Designing a minibinder against a DUF59 domain-containing protein

The site on this DUF59 domain-containing protein from Actinomycetes posed a mixed chemical problem. Exposed backbone groups, which need hydrogen-bond partners when buried, lay among nonpolar leucines and prolines and a few charged side chains.

Target sequence: MPSVDLDEQKALDVALGGLVLRELSEDDGVAHLTIEIGRSGLPCVTVTSGTRPLMLPSDELLEAACRLADAHERAGTGLTGAAYRFEKQPSGRWSMAGDFTYAG

Starting binder, 94 residues: MSAEEILEEVLERLEKLYEYYLSQPNPSRNVLGLLENFIFQAEHLLEKAAERVSREDVIRLLYYIIRRIIERFGGQDEELREFIRFLLEIIRRN

Predicted complex (target, then binder):
């Protein structure tokens, strides 16, 4: 099964995560980043947090989503979407978990 | 108008605009992608409208859409200009 290089995927995850976390307020304890590859082949992006139902994606976040889509296209994975969940831990650190969907 | 009513009107117009571009012989990938993203944003807000979405949040989305269209296309496309006018009128009324 084709896959994106592990280090490359990790770098993409870190870039996306950093762009989401920098926009959160002190009161936020959860956030979600949803990416879906549209019919055009370009990514559609939403971000939500515990305090805001919609965070309008920055140009940088949209560019990072494009880089994710491009990497998977080059690798031939058939990626159709990515969902990242962010949770603030009791320690104050943020955790991130990604869930990817593929054409079947 | 309520946040939900504004979103429904905007989404209806976005979908018609998307169908227009999709029907063209060689539709612009960049226009389609931009409209797909706007529809995705509007649908997301509509799902949340009954609970946590203010009219101000919707107005912020409308300004975001206008900015993105101008930045990507410079206002030269007649259909996109007409759509911007539609959005500005909604903003003015609300």
């Amino acid at each position: 099964m084709p896959s994106v290089d592990l280090d490359e995927q990790k770098a993409l995850d870190v870039a996306l995560g950093g762009l989401v976390l920098r926009e959160l307020s002190e009161d936020d304890g959860v956030a979600h980043l949803t990416i879906e590859i549209g019919r055009s082949g370009l990514p559609c992006v939403t971000v939500t947090s515990g305090t805001r139902p919609l965070m309008l994606p920055s140009d940088e976040l949209l560019e990072a989503a494009c880089r994710l889509a491009d990497a998977h296209e080059r690798a031939g994975t058939g990626l159709t979407g990515a969902a990242y969940r962010f949770e603030k831990q009791p320690s104050g650190r943020w955790s991130m978990a990604g869930d990817f969907t593929y054409a079947g | 108008m309520s946040a939900e009513e504004i979103l429904e009107e905007v989404l209806e117009r976005l979908e018609k605009l998307y169908e227009y571009y999709l029907s063209q012989p060689n539709p612009s990938r960049n226009v389609l992608g931009l409209l797909e993203n706007f529809i995705f944003q509007a649908e997301h807000l509509l799902e949340k409208a009954a609970e946590r979405v203010s009219r101000e949040d919707v107005i912020r989305l409308l300004y975001y859409i206008i900015r993105r269209i101008i930045e990507r296309f410079g206002g030269q496309d007649e259909e996109l200009r007409e759509f911007i006018r539609f959005l500005l009128e909604i903003i003015r009324r609300n």

The binder's second helix lay across the target from the Arg39–Ser40 loop, over the Cys44–Thr46 strand, to the Pro53–Pro57 loop. Its third helix reached that last loop and target Asp59. Each trial was compared with the reference, the best design up to that point. All structures, and all gains, losses and neutral effects, were computed rather than measured.

1. Arginine 29 to tyrosine, phenylalanine 40 to arginine and glutamine 41 to tyrosine altered binder helix 2. The old residues had contacted, respectively, target Ser40 and Leu42, target Glu36 and Cys44–Thr46, and target Val45 and Pro57. Predicted binding was greatly reduced. Binder Arg40 formed a salt bridge with target Glu36, but binder Tyr29 and the binder's own Glu36 lost hydrogen bonds to the target's Arg39–Ser40 backbone, which may have outweighed it.

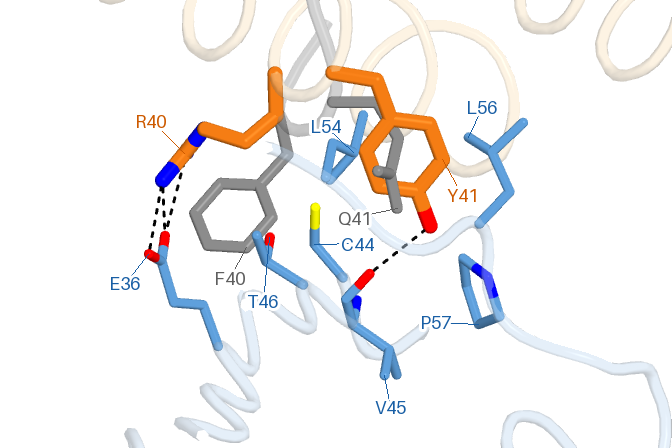
Glutamine 41 to tyrosine and phenylalanine 40 to arginine near target Glu36 and Val45, with old side chains gray, new ones orange and target residues blue. The close-ups each come from a single predicted structure, whose polar contacts are dashed; the text counts only contacts that most of the models share.

2. Phenylalanine 40 to leucine and glutamine 41 to leucine, both over the target strand, accompanied arginine 68 to asparagine in helix 3, where the arginine had paired with target Asp59. The modelled interaction got weaker. The leucines made nonpolar contacts, but the salt bridge and position 41's hydrogen bond to target Val45 disappeared. Losing the salt bridge may have contributed, though no replacement was isolated.

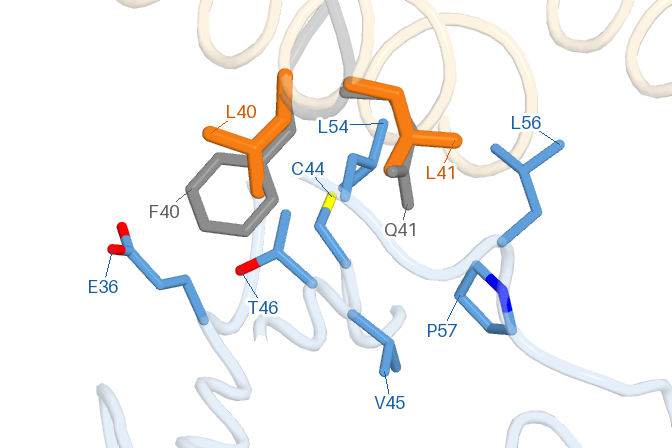
Phenylalanine 40 to leucine and glutamine 41 to leucine near target Cys44, Thr46 and Pro57.

3. Glycine 33 to alanine added a methyl group where helix 2 grazed target Ser40 and Leu42. The result was a large predicted loss. Binder Ala33 rested against target Leu42, and other binder residues gained contacts with target Arg39, so the contacts did not explain the loss.

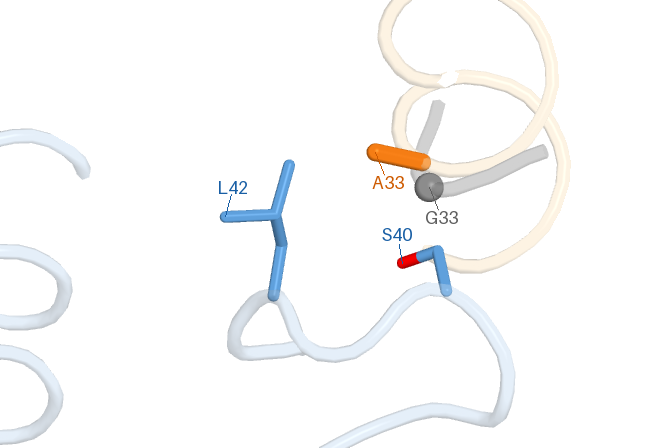
Glycine 33 to alanine beside target Ser40 and Leu42.

4. Leucine 22 to threonine in helix 1 joined glutamate 36 to leucine and leucine 45 to lysine in helix 2. The original leucines had touched target Arg39 and Leu54, respectively, while the glutamate hydrogen-bonded to target Arg39 and Ser40. Predicted binding fell sharply. The variant could not be placed reliably on the target, possibly because leucine cannot make the glutamate's hydrogen bonds.

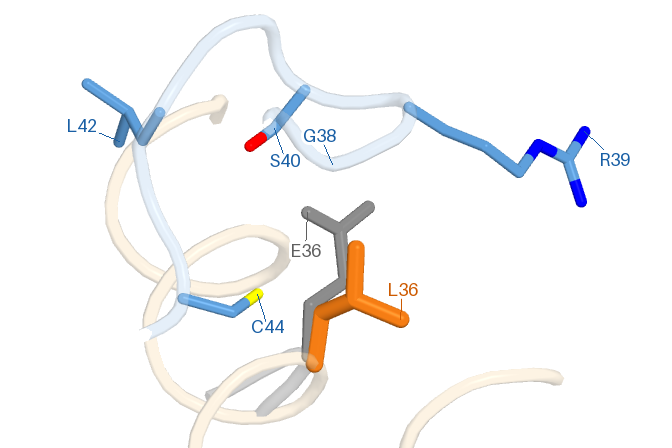
Glutamate 36 to leucine near target Arg39 and Ser40, with the variant laid onto the earlier design's pose.

5. Glutamate 36 to methionine changed only the binder residue that bonded to the target's Arg39–Ser40 backbone and Ser40 hydroxyl. This was predicted to diminish binding greatly. Again no dependable binding arrangement emerged, suggesting that the loop needed the carboxylate's hydrogen-bond acceptors more than a side chain of similar length.

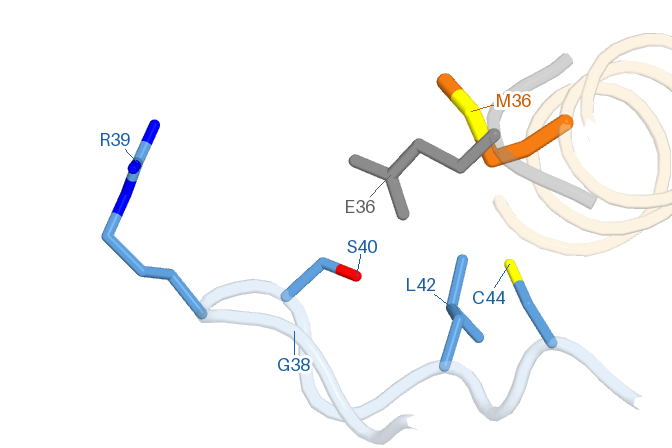
Glutamate 36 to methionine near target Gly38, Arg39 and Ser40.

6. Arginine 52 to tyrosine altered a binder loop residue that skimmed target Gly50 and Pro53. Predicted binding was essentially unchanged, and the starting design remained the reference. The ring settled against target Pro53, but this peripheral contact apparently added little.

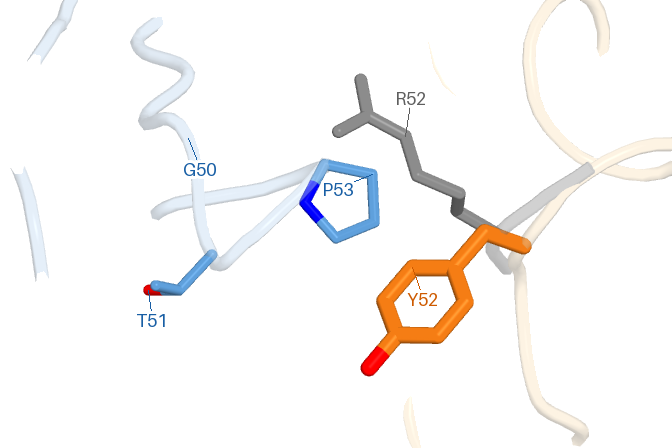
Arginine 52 to tyrosine near target Gly50 and Pro53.

7. Tyrosine 64 to tryptophan enlarged a helix 3 residue that lay against target Leu56 and Pro57 and hydrogen-bonded to the latter's backbone. Predicted binding improved, and this variant became the reference. Tryptophan kept those contacts, while binder Arg68 reached target Leu62 and binder His44 lost its bond to target Pro53. The larger ring may have covered the nonpolar patch better while still donating a hydrogen bond.

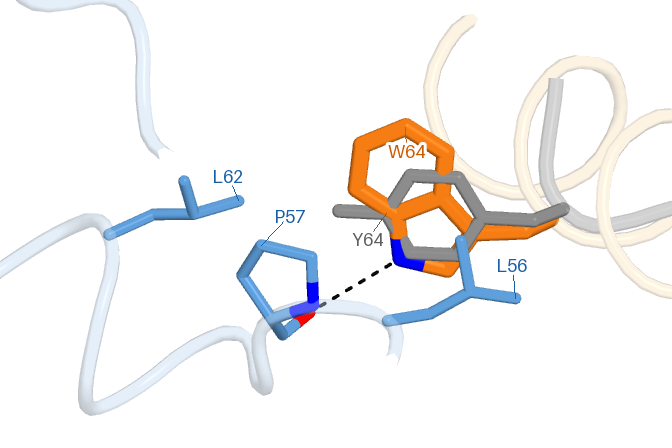
Tyrosine 64 to tryptophan beside target Leu56, Pro57 and Leu62.

8. Arginine 93 to glutamine removed a charge in helix 4, at a position without lasting target contact. The modelled interaction stayed about the same, and the replacement was not kept. Glutamine also lay clear of the target, which probably explained the neutral result.

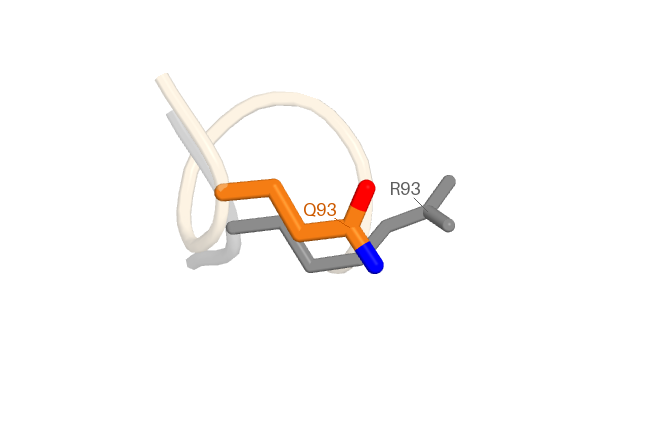
Arginine 93 to glutamine, with no target residue close enough to draw.

9. Asparagine 37 to isoleucine in helix 2 came with leucine 61 to phenylalanine and glutamate 71 to tyrosine in helix 3. The asparagine had bonded to the backbone of target Val45, the leucine had brushed target Leu54 and Leu56, and the glutamate had sat near the like-charged target Asp59. A large predicted loss followed. The binder's placement became uncertain, perhaps because isoleucine lacks a polar group for the strand, although either new ring could have interfered.

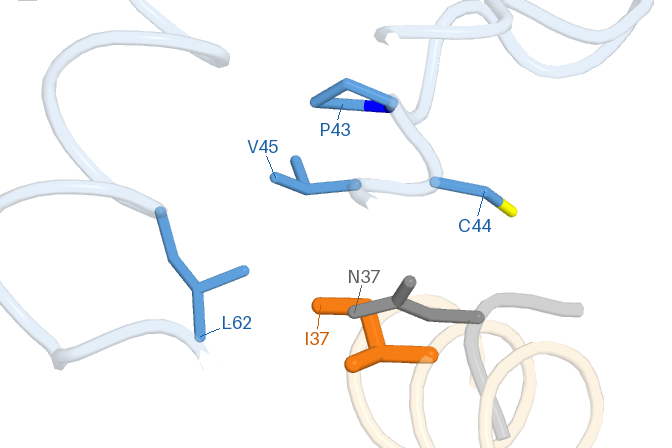
Asparagine 37 to isoleucine near target Cys44 and Val45.

10. Asparagine 37 to glutamine and glutamine 41 to leucine changed both binder residues bonded to target Val45, and arginine 67 to lysine changed a helix 3 salt-bridge partner of target Asp59. The variant was predicted to bind more tightly, and all three replacements were carried forward. Binder Gln37 kept the backbone bond, Leu41 met target Thr46 and Pro57, and binder Lys67 made no persistent contact. One amide may have sufficed for the strand, freeing position 41 for nonpolar contact.

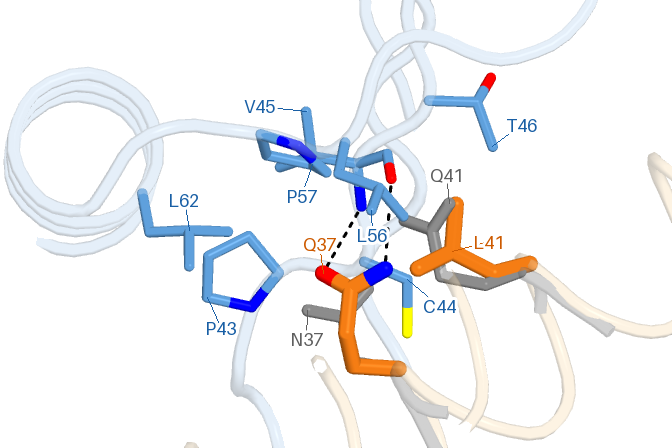
Asparagine 37 to glutamine and glutamine 41 to leucine near target Val45, Thr46 and Pro57.

11. Tyrosine 18 to phenylalanine in helix 1, alanine 49 to proline in a loop and aspartate 57 to leucine in helix 3 came next. The tyrosine had grazed target Arg39 and the aspartate target Leu54, while the alanine had no regular partner. Together they were predicted to boost binding, giving a new reference. Binder Phe18 lay against target Arg39, binder Lys48 gained contact with target Pro53, and Leu57 of the binder only skimmed that loop. A less polar rim may have helped, but the credit could not be divided.

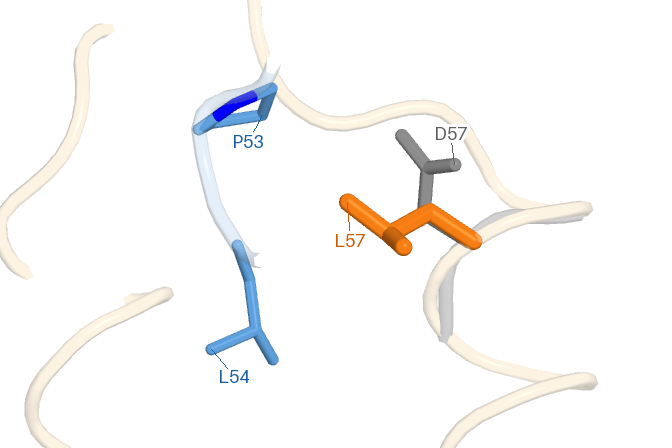
Aspartate 57 to leucine near target Pro53 and Leu54.

12. Tyrosine 21 to glutamine, off the interface in helix 1, accompanied phenylalanine 40 to alanine and histidine 44 to asparagine in helix 2. The phenylalanine had covered target Glu36 and Cys44–Thr46, and the histidine had contacted target Thr46, Thr48, Pro53 and Leu54. Predicted binding was about unchanged, and the reference stood. Binder Ala40 hardly reached the strand and Asn44 retained only target Thr46, so the two rings apparently mattered less than their contacts implied.

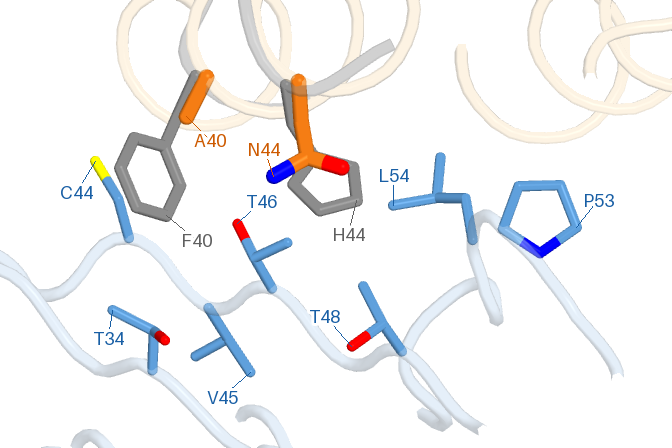
Histidine 44 to asparagine and phenylalanine 40 to alanine near target Cys44, Thr46 and Pro53.

13. Glutamine 37 to tryptophan replaced the binder amide that touched target Cys44 and bonded to Val45. The modelled interaction got much weaker. Tryptophan kept both contacts and added target Pro57 and Leu62. However, binder Trp64 lost its bond to target Pro57, binder Arg29 a salt bridge to target Glu73, and binder Leu41 its contact with target Leu54, suggesting that the bulk displaced other parts of the interface.

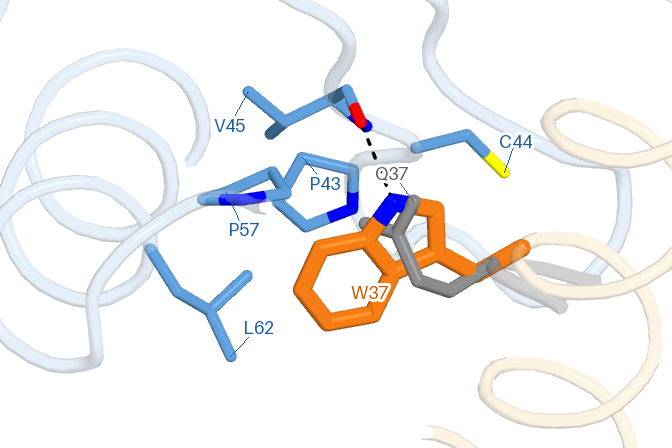
Glutamine 37 to tryptophan among target Cys44, Val45, Pro57 and Leu62.

14. Phenylalanine 18 to tyrosine and leucine 22 to asparagine, both beside target Arg39, were combined with glutamine 37 to proline, opposite target Cys44 and Val45. Predicted binding was strongly reduced. Contact with target Arg39 thinned, and binder Pro37 touched target Cys44 without bonding to Val45. That missing bond and proline's tendency to distort helices were plausible causes.

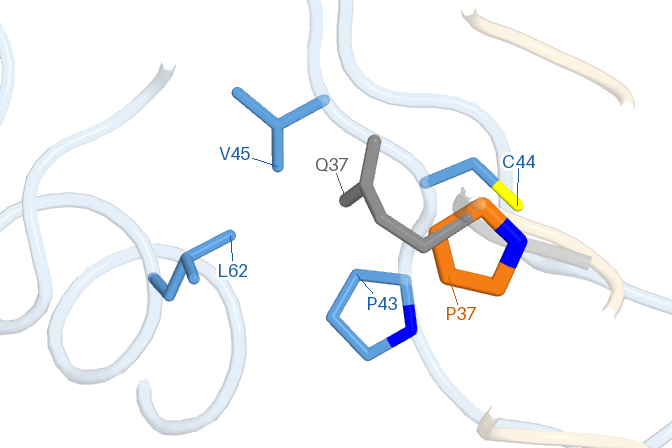
Glutamine 37 to proline beside target Cys44 and Val45.

15. Glutamate 36 to isoleucine put a branched hydrocarbon where the binder had hydrogen-bonded to target Arg39 and Ser40. The variant was predicted to bind far more weakly. Isoleucine only brushed target Cys44, and binder Arg29 lost contact with target Leu42 and Glu73. Removing the loop's polar partner probably loosened this whole end of the interface.

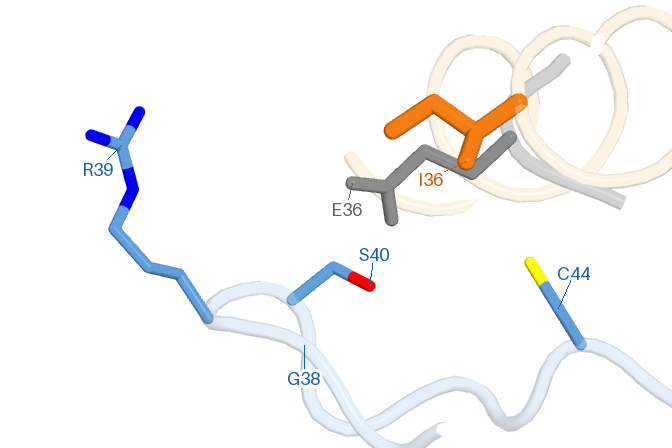
Glutamate 36 to isoleucine near target Arg39, Ser40 and Cys44.

16. Arginine 52 to glutamate reversed the charge of a binder loop residue that by now leaned on target Pro53. The predicted effect was neutral, and the arginine stayed. Glutamate made only glancing contact with that proline, again suggesting a tolerant position.

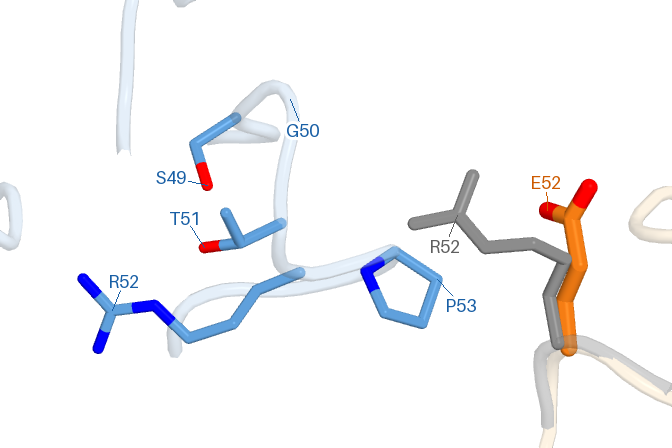
Arginine 52 to glutamate near target Thr51, Arg52 and Pro53.

17. Phenylalanine 18 to tyrosine and leucine 22 to alanine, near target Arg39, joined tryptophan 64 to tyrosine, over target Leu56, Pro57 and Leu62. Predicted binding held roughly level, leaving the reference in place. Binder Tyr18 still met target Arg39, and binder Tyr64 kept the bond to target Pro57 but missed Leu62. Tryptophan's earlier advantage may have depended on context, or been offset here by the other replacements.

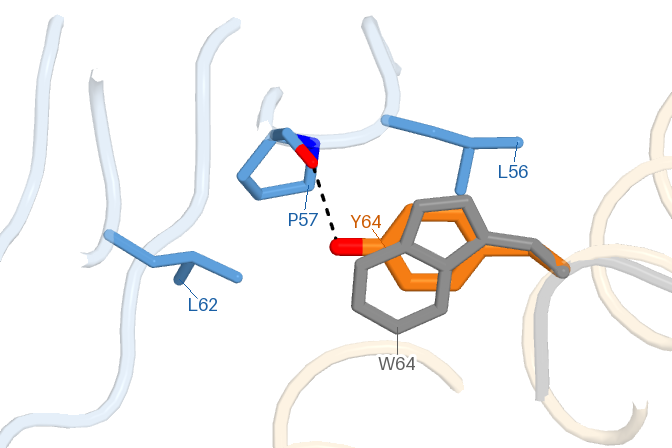
Tryptophan 64 to tyrosine beside target Leu56, Pro57 and Leu62.

18. Leucine 22 to alanine, glutamate 36 to leucine and leucine 61 to histidine spanned three binder helices. The original leucines had lightly touched target Arg39 and Leu56, and the glutamate had bonded to the target's Arg39–Ser40 loop. The predicted loss was large. No trustworthy complex emerged, and the earlier single replacements made the missing glutamate the likeliest cause.

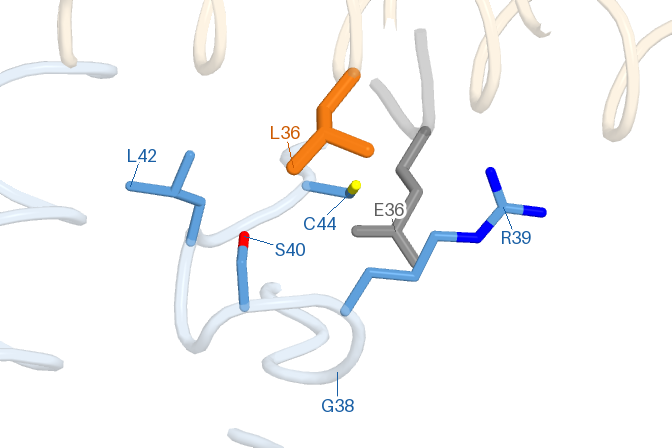
Glutamate 36 to leucine near target Gly38, Arg39 and Ser40.

19. Glutamate 19 to aspartate, glutamate 36 to lysine and leucine 57 to phenylalanine were made together. The first residue, in helix 1, had grazed target Arg39, the second had bonded to that loop, and the third had skimmed target Pro53 and Leu54. The modelled interaction weakened greatly. Binder Phe57 gained contact with target Leu54 and Leu56, but binder Lys36 met only target Cys44. Lysine's charged amine cannot accept hydrogen bonds and may have been repelled by target Arg39.

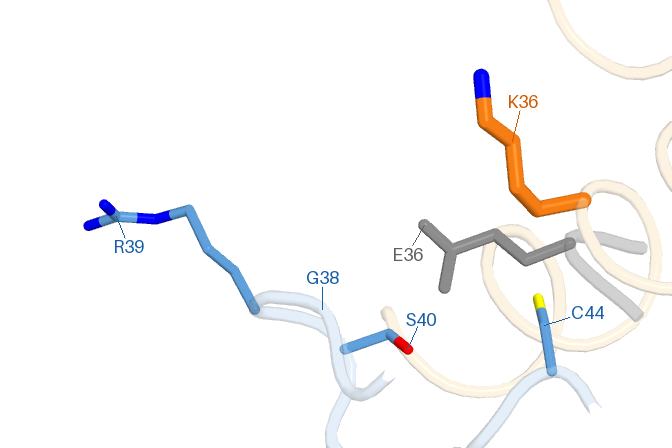
Glutamate 36 to lysine near target Arg39, Ser40 and Cys44.

The best design was the reference from trial 11, predicted to bind far more tightly than the start. It carried Phe18, Gln37, Leu41, Pro49, Leu57, Trp64 and Lys67.

Final sequence: MSAEEILEEVLERLEKLFEYYLSQPNPSRNVLGLLEQFIFLAEHLLEKPAERVSRELVIRLLYWIIKRIIERFGGQDEELREFIRFLLEIIRRN

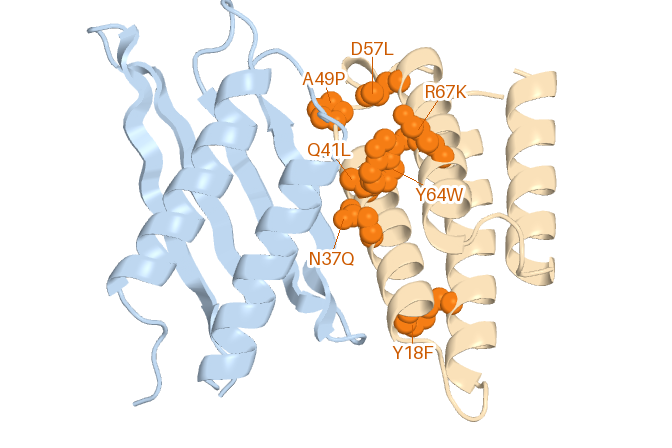
The final complex, with the target pale blue, the binder pale orange and side chains that differ from the start as orange spheres.

Above all, the predictions favored polar partners for the target's exposed backbone. Binder position 36 called for glutamate against target Arg39 and Ser40, with binder Arg29 bonding alongside. Binder position 37 suited an amide, asparagine or glutamine, directed at target Val45. At binder position 64, they favored an aromatic hydrogen-bond donor over target Leu56 and Pro57, with tryptophan ahead when tested alone. The binder's nonpolar Phe18, Leu41 and Leu57 were favored only as parts of combinations, and its Arg68 retained the salt bridge to target Asp59.

Binder positions 52 and 93 tolerated change, as did 40 and 44 when made smaller together. The predictions argued against nonpolar or positive side chains at 36, tryptophan and probably isoleucine or proline at 37, and even alanine in place of binder Gly33. Extra contacts brought no predicted gain when they came with the loss of hydrogen bonds to the target's Arg39–Ser40 loop or Pro57.